Researcher: The target is the proline-rich 28 kDa antigen from Nocardiaceae, possibly just one domain of it: MTTREQSMQSVLQQQGVELVPVHLDECARFGLELPALPGWDLVPAHLFPHATAVLCSPADAVDGFVPNAAVLTGKLTRSLDPQTLLACGFGDSRALPEWIDVSYDRDPFCGLPSVSVAGRYEWDGRTLFARTRYVVVHHIVDQYLVQLTVTLPERVRSRLAWAADEFVDEVRIGRN

The starting minibinder is: NFEENAEIAKKMLKKFVEEAELIAEENKGEPEDVVREKVADLISERFKDILKGDNGDSQLILAAINYMLTVYYKIFG

The predicted pose of the binder on its target:
């Protein structure tokens, strides 16, 4: 029996709060530093203006699917209790088609409130593996929700697990 | 709901694939970096169209990234 959790969008709507996408330059101000992923390319920023950053590995494509690592950062229009935000941290992933948990935790990350979840799901005829971390950052008077997601074809998960681990676990976010 | 938005985005992405391939075909005589920039401009515009100013569902953003990278690297290898 799957546990039903609220989506992030539902929680934000109930609270009357929006997430405004922010660029990597603003994220650098609270110390966001992306790890280098050897062999992966930084996608030109203008391709995905709603994403903070996207890295990808075209050399590892499987049936045309390009493994990718995305940073989606939003500034909250009004600060919320971090636990209110993180209470729905698994719901968006678990709502993906035929999702199966591989791992999850609610441990702090870089001393900040965080949750992470990894699993498999079906998308457009493919079996994909995704690993996501949410981190809540307070900086000066602003609050940000940082989402890090690596998406890989399941067929290459064991070979590319190092990149998912590095991206999600070795990113640095400064202290608030 | 976001499920309906995902289906609409999928249809728009299929039309986008055709547009991107047409741009590449129409510009075969140009230097590769010029063609890359034209395709990148299209990707950026269609990404904005898919979201239509929705701040949206992060899963829609991630799905769009998945599809658009597939198209971009199919054209340029």

Modeller: Nothing here is measured; every structure and every effect on binding is a model's prediction.

Researcher: Is the mutant with binder mutations lysine 10 to glycine and leucine 62 to phenylalanine a stronger binder?

Modeller: No, it is predicted to bind about as well. Leu62, on helix 3, rests against target Leu72 and Thr149, and phenylalanine extends that to Ala70 and Gln147 without evident benefit. Position 10, on helix 1, has no lasting target contact either way. The starting design remains our template, the best so far, on which each mutant is built.

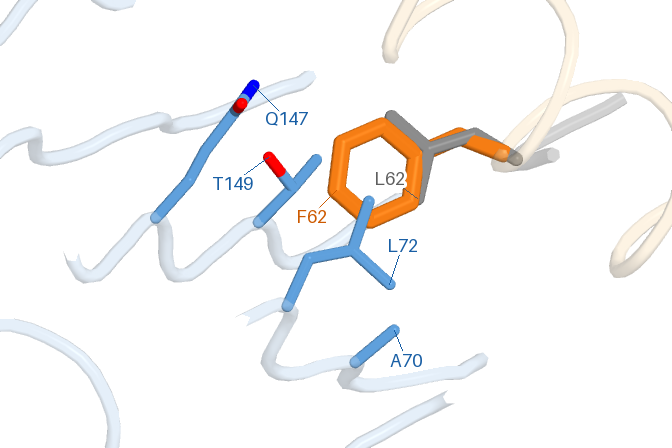
Leucine 62 to phenylalanine, with the old side chain gray, the new one orange, and target Ala70, Leu72, Gln147 and Thr149 blue. Each close-up shows one of several predicted models, with close polar atoms joined by dashes; the text goes by what most predictions agree on, which may be fewer bonds.

Researcher: Can you tell me whether phenylalanine 47 to tyrosine, with isoleucine 61 to tyrosine, improves affinity?

Modeller: No, predicted affinity is steady, so the template stays. On helix 2, Phe47 meets target Phe48, Pro49 and His50; tyrosine lets go of Phe48. On helix 3, either residue 61 touches target Leu72. Binder Asn55 picks up contacts with target Leu12, Val17 and Glu18, for no net gain.

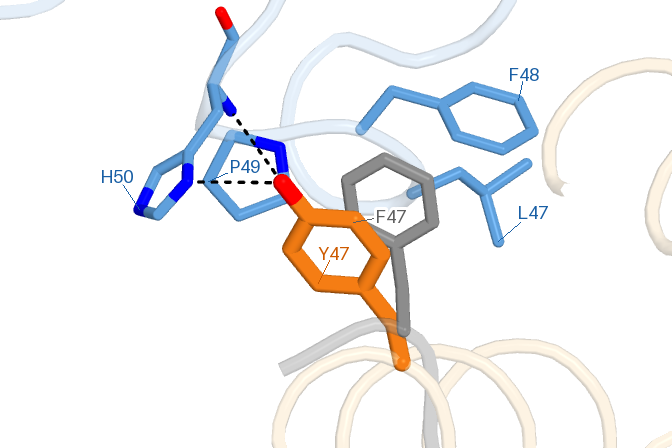
Phenylalanine 47 to tyrosine, beside target Leu47, Phe48, Pro49 and His50.

Researcher: Classify aspartate 41 to asparagine plus phenylalanine 47 to isoleucine as affinity-enhancing, affinity-reducing or neutral.

Modeller: Neutral in the prediction, and neither is kept. Ile47 retains target Phe48 but gives up Pro49 and His50, while position 41, also on helix 2, never steadily engages the target. Binder Phe2 and Ile65 gain target Leu96 and Asn68, respectively. An aromatic ring seems dispensable at binder position 47.

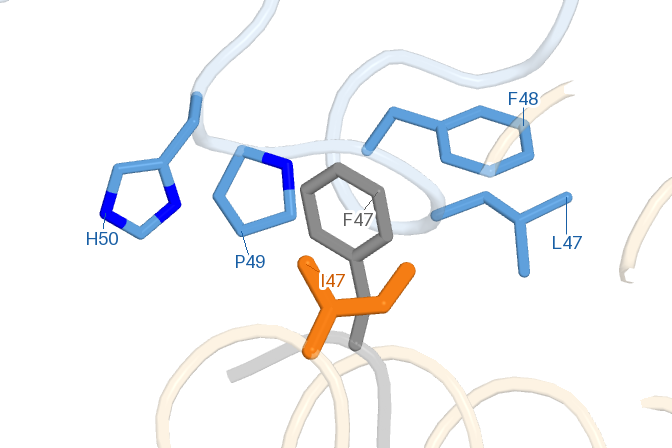
Phenylalanine 47 to isoleucine, beside target Leu47, Phe48, Pro49 and His50.

Researcher: Does alanine 40 to glutamate, with leucine 51 to valine, impair binding?

Modeller: No, it greatly improves predicted binding, and this mutant becomes the template. Both positions are on helix 2. Ala40 lies against target His46 and Leu47; glutamate keeps those contacts and adds a hydrogen bond to His46. Val51 touches target His50 as leucine does. A carboxylate that can reach the histidine is a plausible cause, but the mutations come together, so neither can take the credit alone.

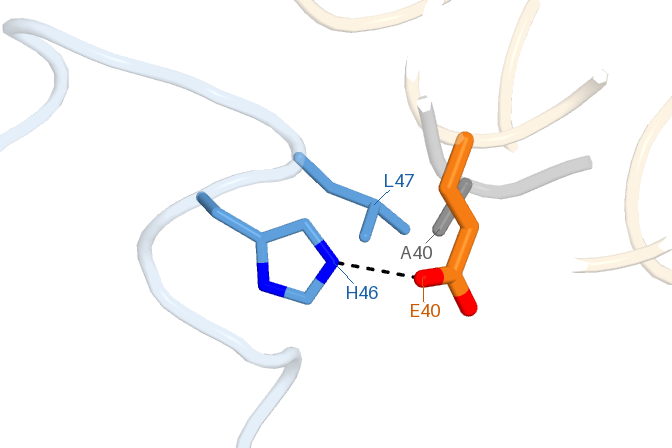
Alanine 40 to glutamate, with target His46 and Leu47.

Researcher: Do isoleucine 43 to leucine and glutamine 59 to valine make a stronger binder?

Modeller: No, the mutant is predicted to be weaker, and is dropped. In the template, Ile43 on helix 2 nestles against target Leu47 and Phe48; leucine reaches only Leu47. On helix 3, Gln59 touches target Leu96, whereas valine meets Asp92. Lost hydrophobic packing or a nonpolar group beside a charge could be the cost. New contacts elsewhere, including a salt bridge from binder Lys10 to target Asp124, do not compensate.

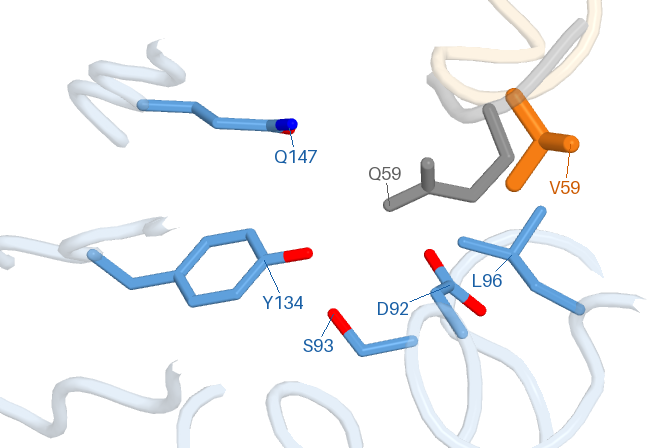
Glutamine 59 to valine, among target Asp92, Ser93, Leu96, Tyr134 and Gln147.

Researcher: Tell me whether tyrosine 67 to lysine improves affinity.

Modeller: Yes, computed affinity improves, and Lys67 joins the template. Tyr67, on helix 3, leans on target Trp123 and Asp124 and hydrogen-bonds to the aspartate. Lysine exchanges all that for a salt bridge to Asp124, and binder Gln59 gains a hydrogen bond to target Ser93. This mutation stands alone, suggesting that a positive charge suits this acidic loop residue better than a ring does.

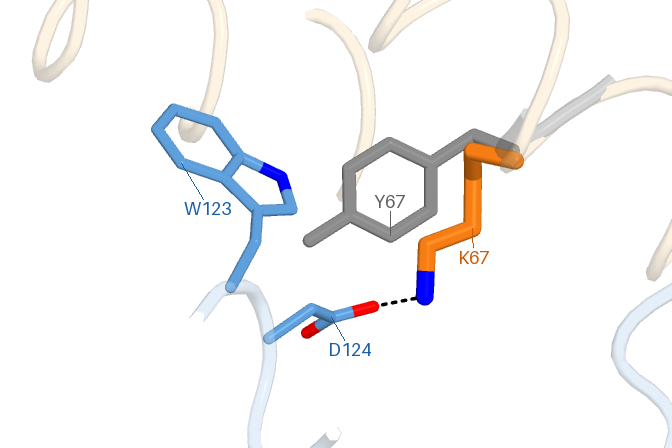
Tyrosine 67 to lysine, with target Trp123 and Asp124.

Researcher: How would you classify asparagine 66 to phenylalanine: enhancing, reducing or neutral?

Modeller: Neutral for predicted affinity, so the template keeps Asn66. This helix 3 residue touches target Phe65 and hydrogen-bonds to Asn68. Phenylalanine sacrifices the bond but adds target Trp123, Leu128 and Thr151, while binder Gln59 loses target Asp92. The gains and losses may cancel.

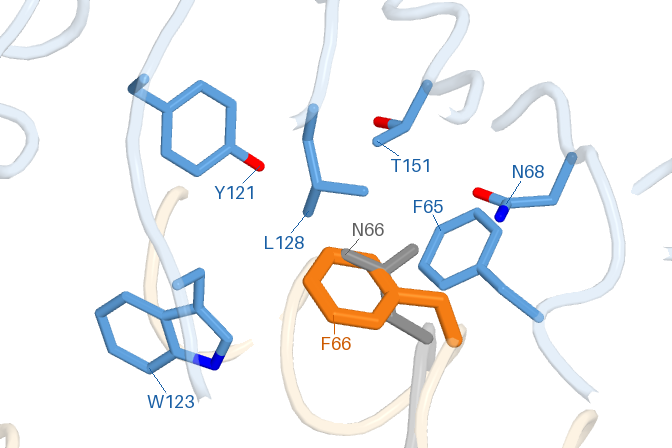
Asparagine 66 to phenylalanine, among target Phe65, Asn68, Trp123, Leu128 and Thr151.

Researcher: Does asparagine 5 to aspartate impair binding?

Modeller: No, modelled binding is left intact, and the template is unchanged. Asn5, on helix 1, hydrogen-bonds to target Gln9, which aspartate only grazes. Binder Gln59 again loses target Asp92. Neither contact appears essential.

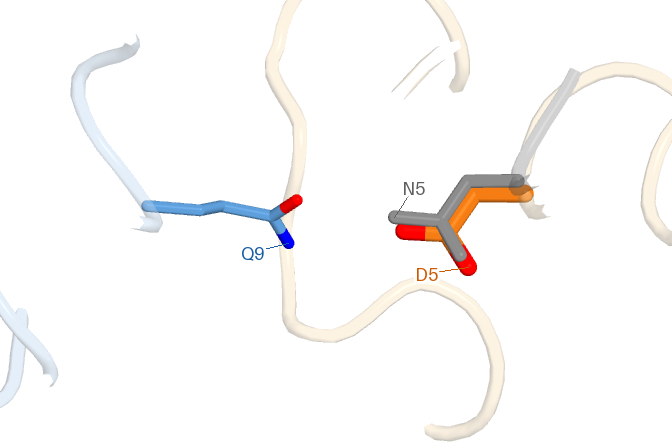
Asparagine 5 to aspartate, with target Gln9.

Researcher: Is the mutant with asparagine 1 to serine and glycine 56 to asparagine stronger?

Modeller: No, it is expected to bind about equally, and is set aside. Both are loop positions. Residue 1 has no stable target contact before or after. Gly56 merely brushes target Met8, Gln9, Leu12, Leu19 and Asp92, and asparagine settles on nothing, so there is probably little to lose.

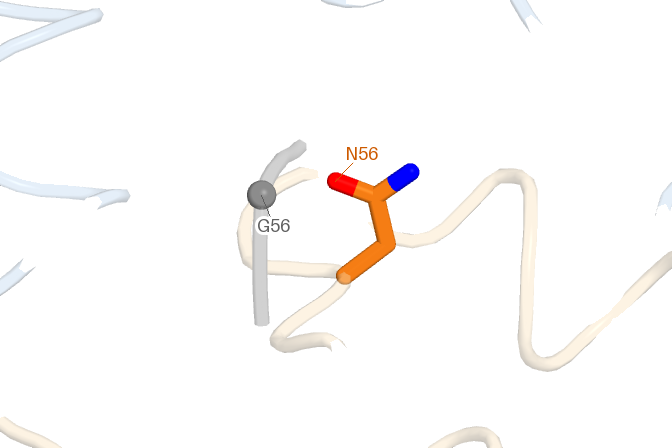
Glycine 56 to asparagine, with the old binder laid onto the new pose and no target residue near enough to draw.

Researcher: Could you say whether serine 44 to alanine, with glycine 56 to glutamate, improves affinity?

Modeller: No, predicted affinity holds level, and the template stands. Ser44, on helix 2, hydrogen-bonds to the backbone of target His46; alanine sits against target Leu47 instead. Glu56 hardly reaches target Leu19. Binder contacts with target Gln9, Ala51 and Ser93 also lapse, and the contacts do not explain why these losses are tolerated.

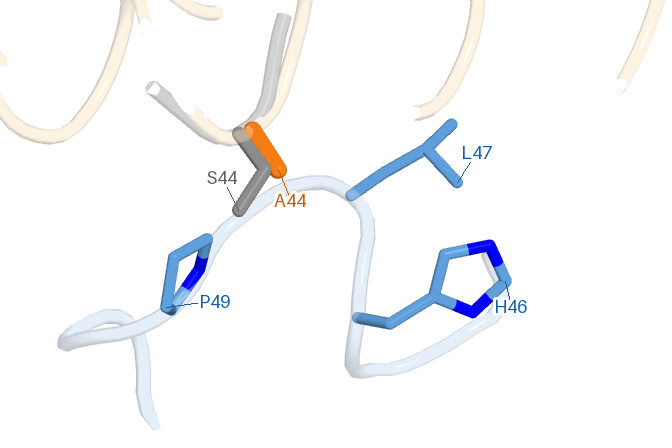
Serine 44 to alanine, near target His46, Leu47 and Pro49.

Researcher: Classify valine 51 to asparagine by its effect on affinity.

Modeller: Neutral, as computed, so Val51 stays. Valine contacts target His50, while asparagine just skims Pro49. Binder Phe47 also loses His50, and binder Ser44 gains Pro49. Position 51 apparently need not be hydrophobic, which hints, without proving it, that Glu40 matters more in the earlier pair.

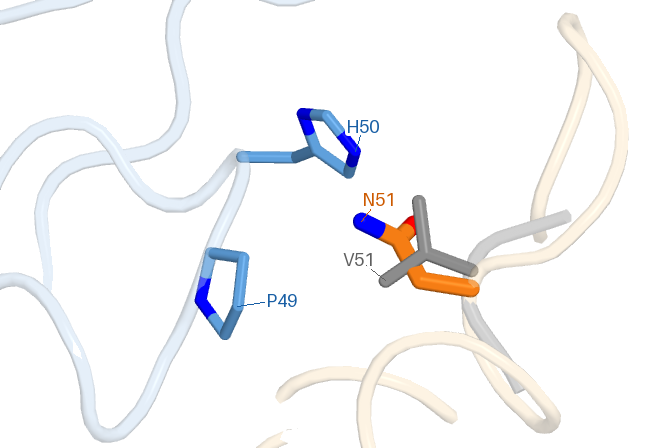
Valine 51 to asparagine, with target Pro49 and His50.

Researcher: Is binding impaired by alanine 6 to leucine?

Modeller: No, predicted binding is preserved, though leucine is not adopted. From helix 1, Ala6 scarcely reaches target Trp123, and the longer leucine settles against it. Hydrogen bonds from binder Asn5 to target Gln9 and binder Gln59 to target Ser93 disappear, perhaps offsetting that packing.

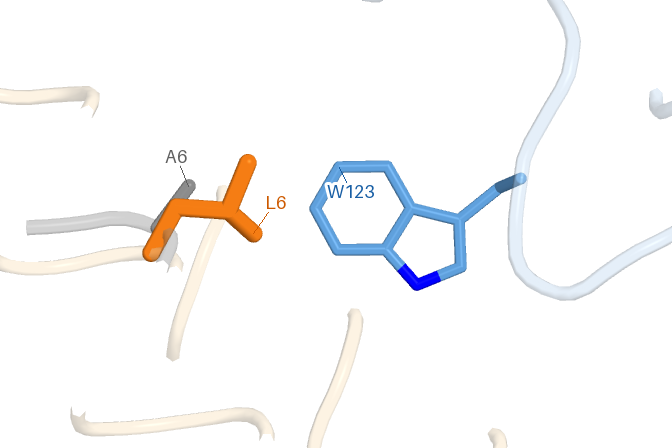
Alanine 6 to leucine, with target Trp123.

Researcher: Do leucine 22 to glutamate and methionine 68 to phenylalanine give a stronger binder?

Modeller: No, a weaker one by prediction, so the template keeps neither. Position 22, on helix 1, has no persistent target contact, and either residue 68, on helix 3, meets target Phe48. Binder Phe47 loses target His50 and binder Ser44 gains target Pro49, but that also happens in the neutral Asn51 mutant, so the contacts leave the drop unexplained. A rigid ring might fit less well than flexible methionine, or glutamate might unsettle the binder's fold.

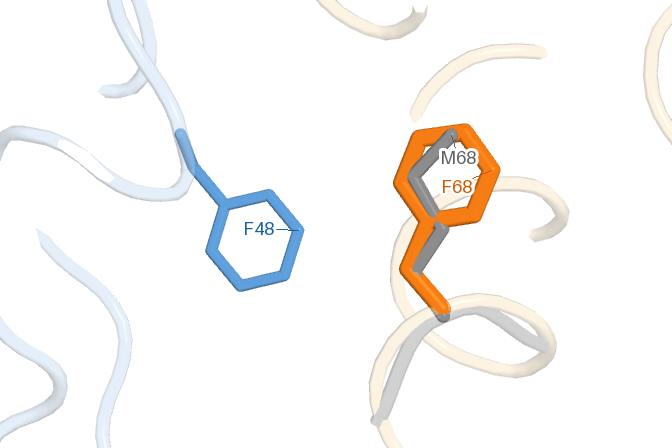
Methionine 68 to phenylalanine, with target Phe48.

Researcher: I'd like to know whether aspartate 54 to valine, with threonine 70 to glutamate, improves affinity.

Modeller: Yes, predicted affinity improves, and both enter the template. On helix 2, Asp54 only grazes target Gln9, whereas the binder's Val54 hydrogen-bonds to it through the backbone. On helix 3, Thr70 hydrogen-bonds to the backbone of target Gly64. Glutamate loses that bond, still touches Gly64, and forms a salt bridge with target Arg126. Binder Phe2 and Leu60 also gain target Leu96 and Trp123, respectively.

Like charges do come close: binder Glu70 to target Asp124, and binder Lys67 to target Arg126. The new attractions presumably outweigh this, though the mutations' contributions cannot be separated.

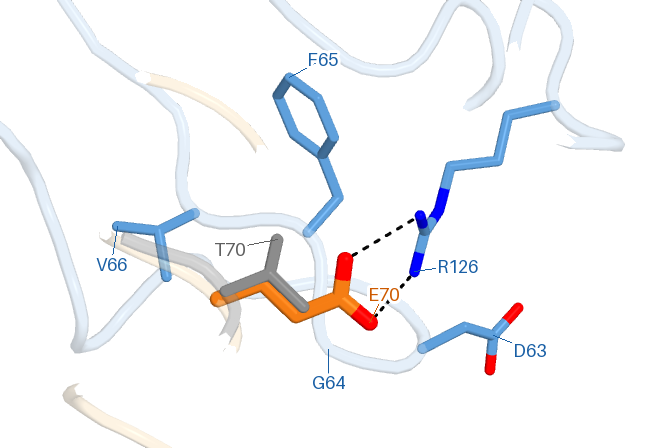
Threonine 70 to glutamate, near target Asp63, Gly64, Phe65, Val66 and Arg126.

Researcher: Does isoleucine 43 to methionine, with asparagine 66 to phenylalanine, impair binding?

Modeller: No, computed binding is about the same, and the template stays. Met43 retains target Leu47 and Phe48, unlike leucine earlier. Phe66 again trades the hydrogen bond to target Asn68 for broader packing. Binder Gln59 gains hydrogen bonds to target Ser93 and Tyr134 but leaves Asp92, binder Glu40 loses its packing against target His46, and binder Lys67 is no longer near target Arg126. The exchanges seem to balance.

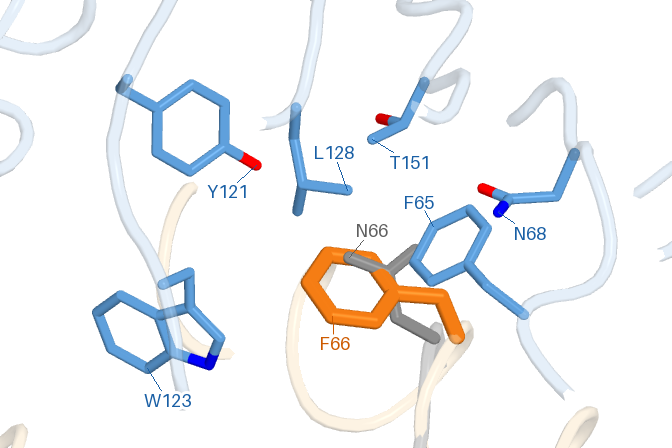
Asparagine 66 to phenylalanine, with target Phe65, Asn68, Tyr121, Trp123, Leu128 and Thr151.

Researcher: Which design is best overall?

Modeller: The template carrying alanine 40 to glutamate, leucine 51 to valine, aspartate 54 to valine, tyrosine 67 to lysine and threonine 70 to glutamate. It is predicted to bind far better than the start, and its interface is modelled with confidence.

Its sequence is: NFEENAEIAKKMLKKFVEEAELIAEENKGEPEDVVREKVEDLISERFKDIVKGVNGDSQLILAAINKMLEVYYKIFG

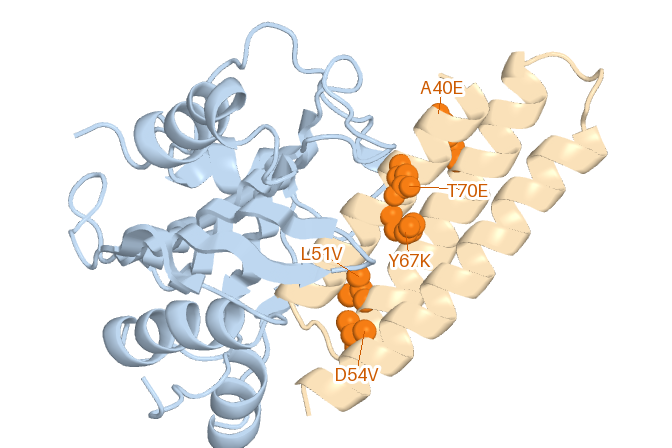
The whole final complex, with the target pale blue, the binder pale orange, and side chains that differ from the start as orange spheres.

Researcher: What does this target want from a binder?

Modeller: The predictions favor a largely hydrophobic face with well-matched polar partners. On binder helix 3, Ile61 and Leu62 cover target Leu72; Ile65, Met68 and Leu69 meet target Phe48; Leu60 and Ala63 meet target Trp123; and Tyr73 lies against target Cys56, Pro58 and Val66. On helix 2, Ile43 and Phe47 engage the target loop from Leu47 to His50. Several of these positions are never varied, so their importance is inferred from structure alone.

The clearest single preference is lysine at binder position 67, facing target Asp124. Glutamate at 40, facing target His46, and glutamate at 70, facing target Arg126, are also favored, each alongside its accompanying valine at 51 or 54. Binder position 43 seems best served by a hydrophobic side chain reaching both target Leu47 and Phe48, while 47, 51 and 56 tolerate the alternatives tried.

The predictions argue against pairing leucine at 43 with valine at 59, or glutamate at 22 with phenylalanine at 68. Nor do they reward bulk alone: mutants with larger side chains at binder positions 6, 61, 62 or 66 show no gain in predicted binding.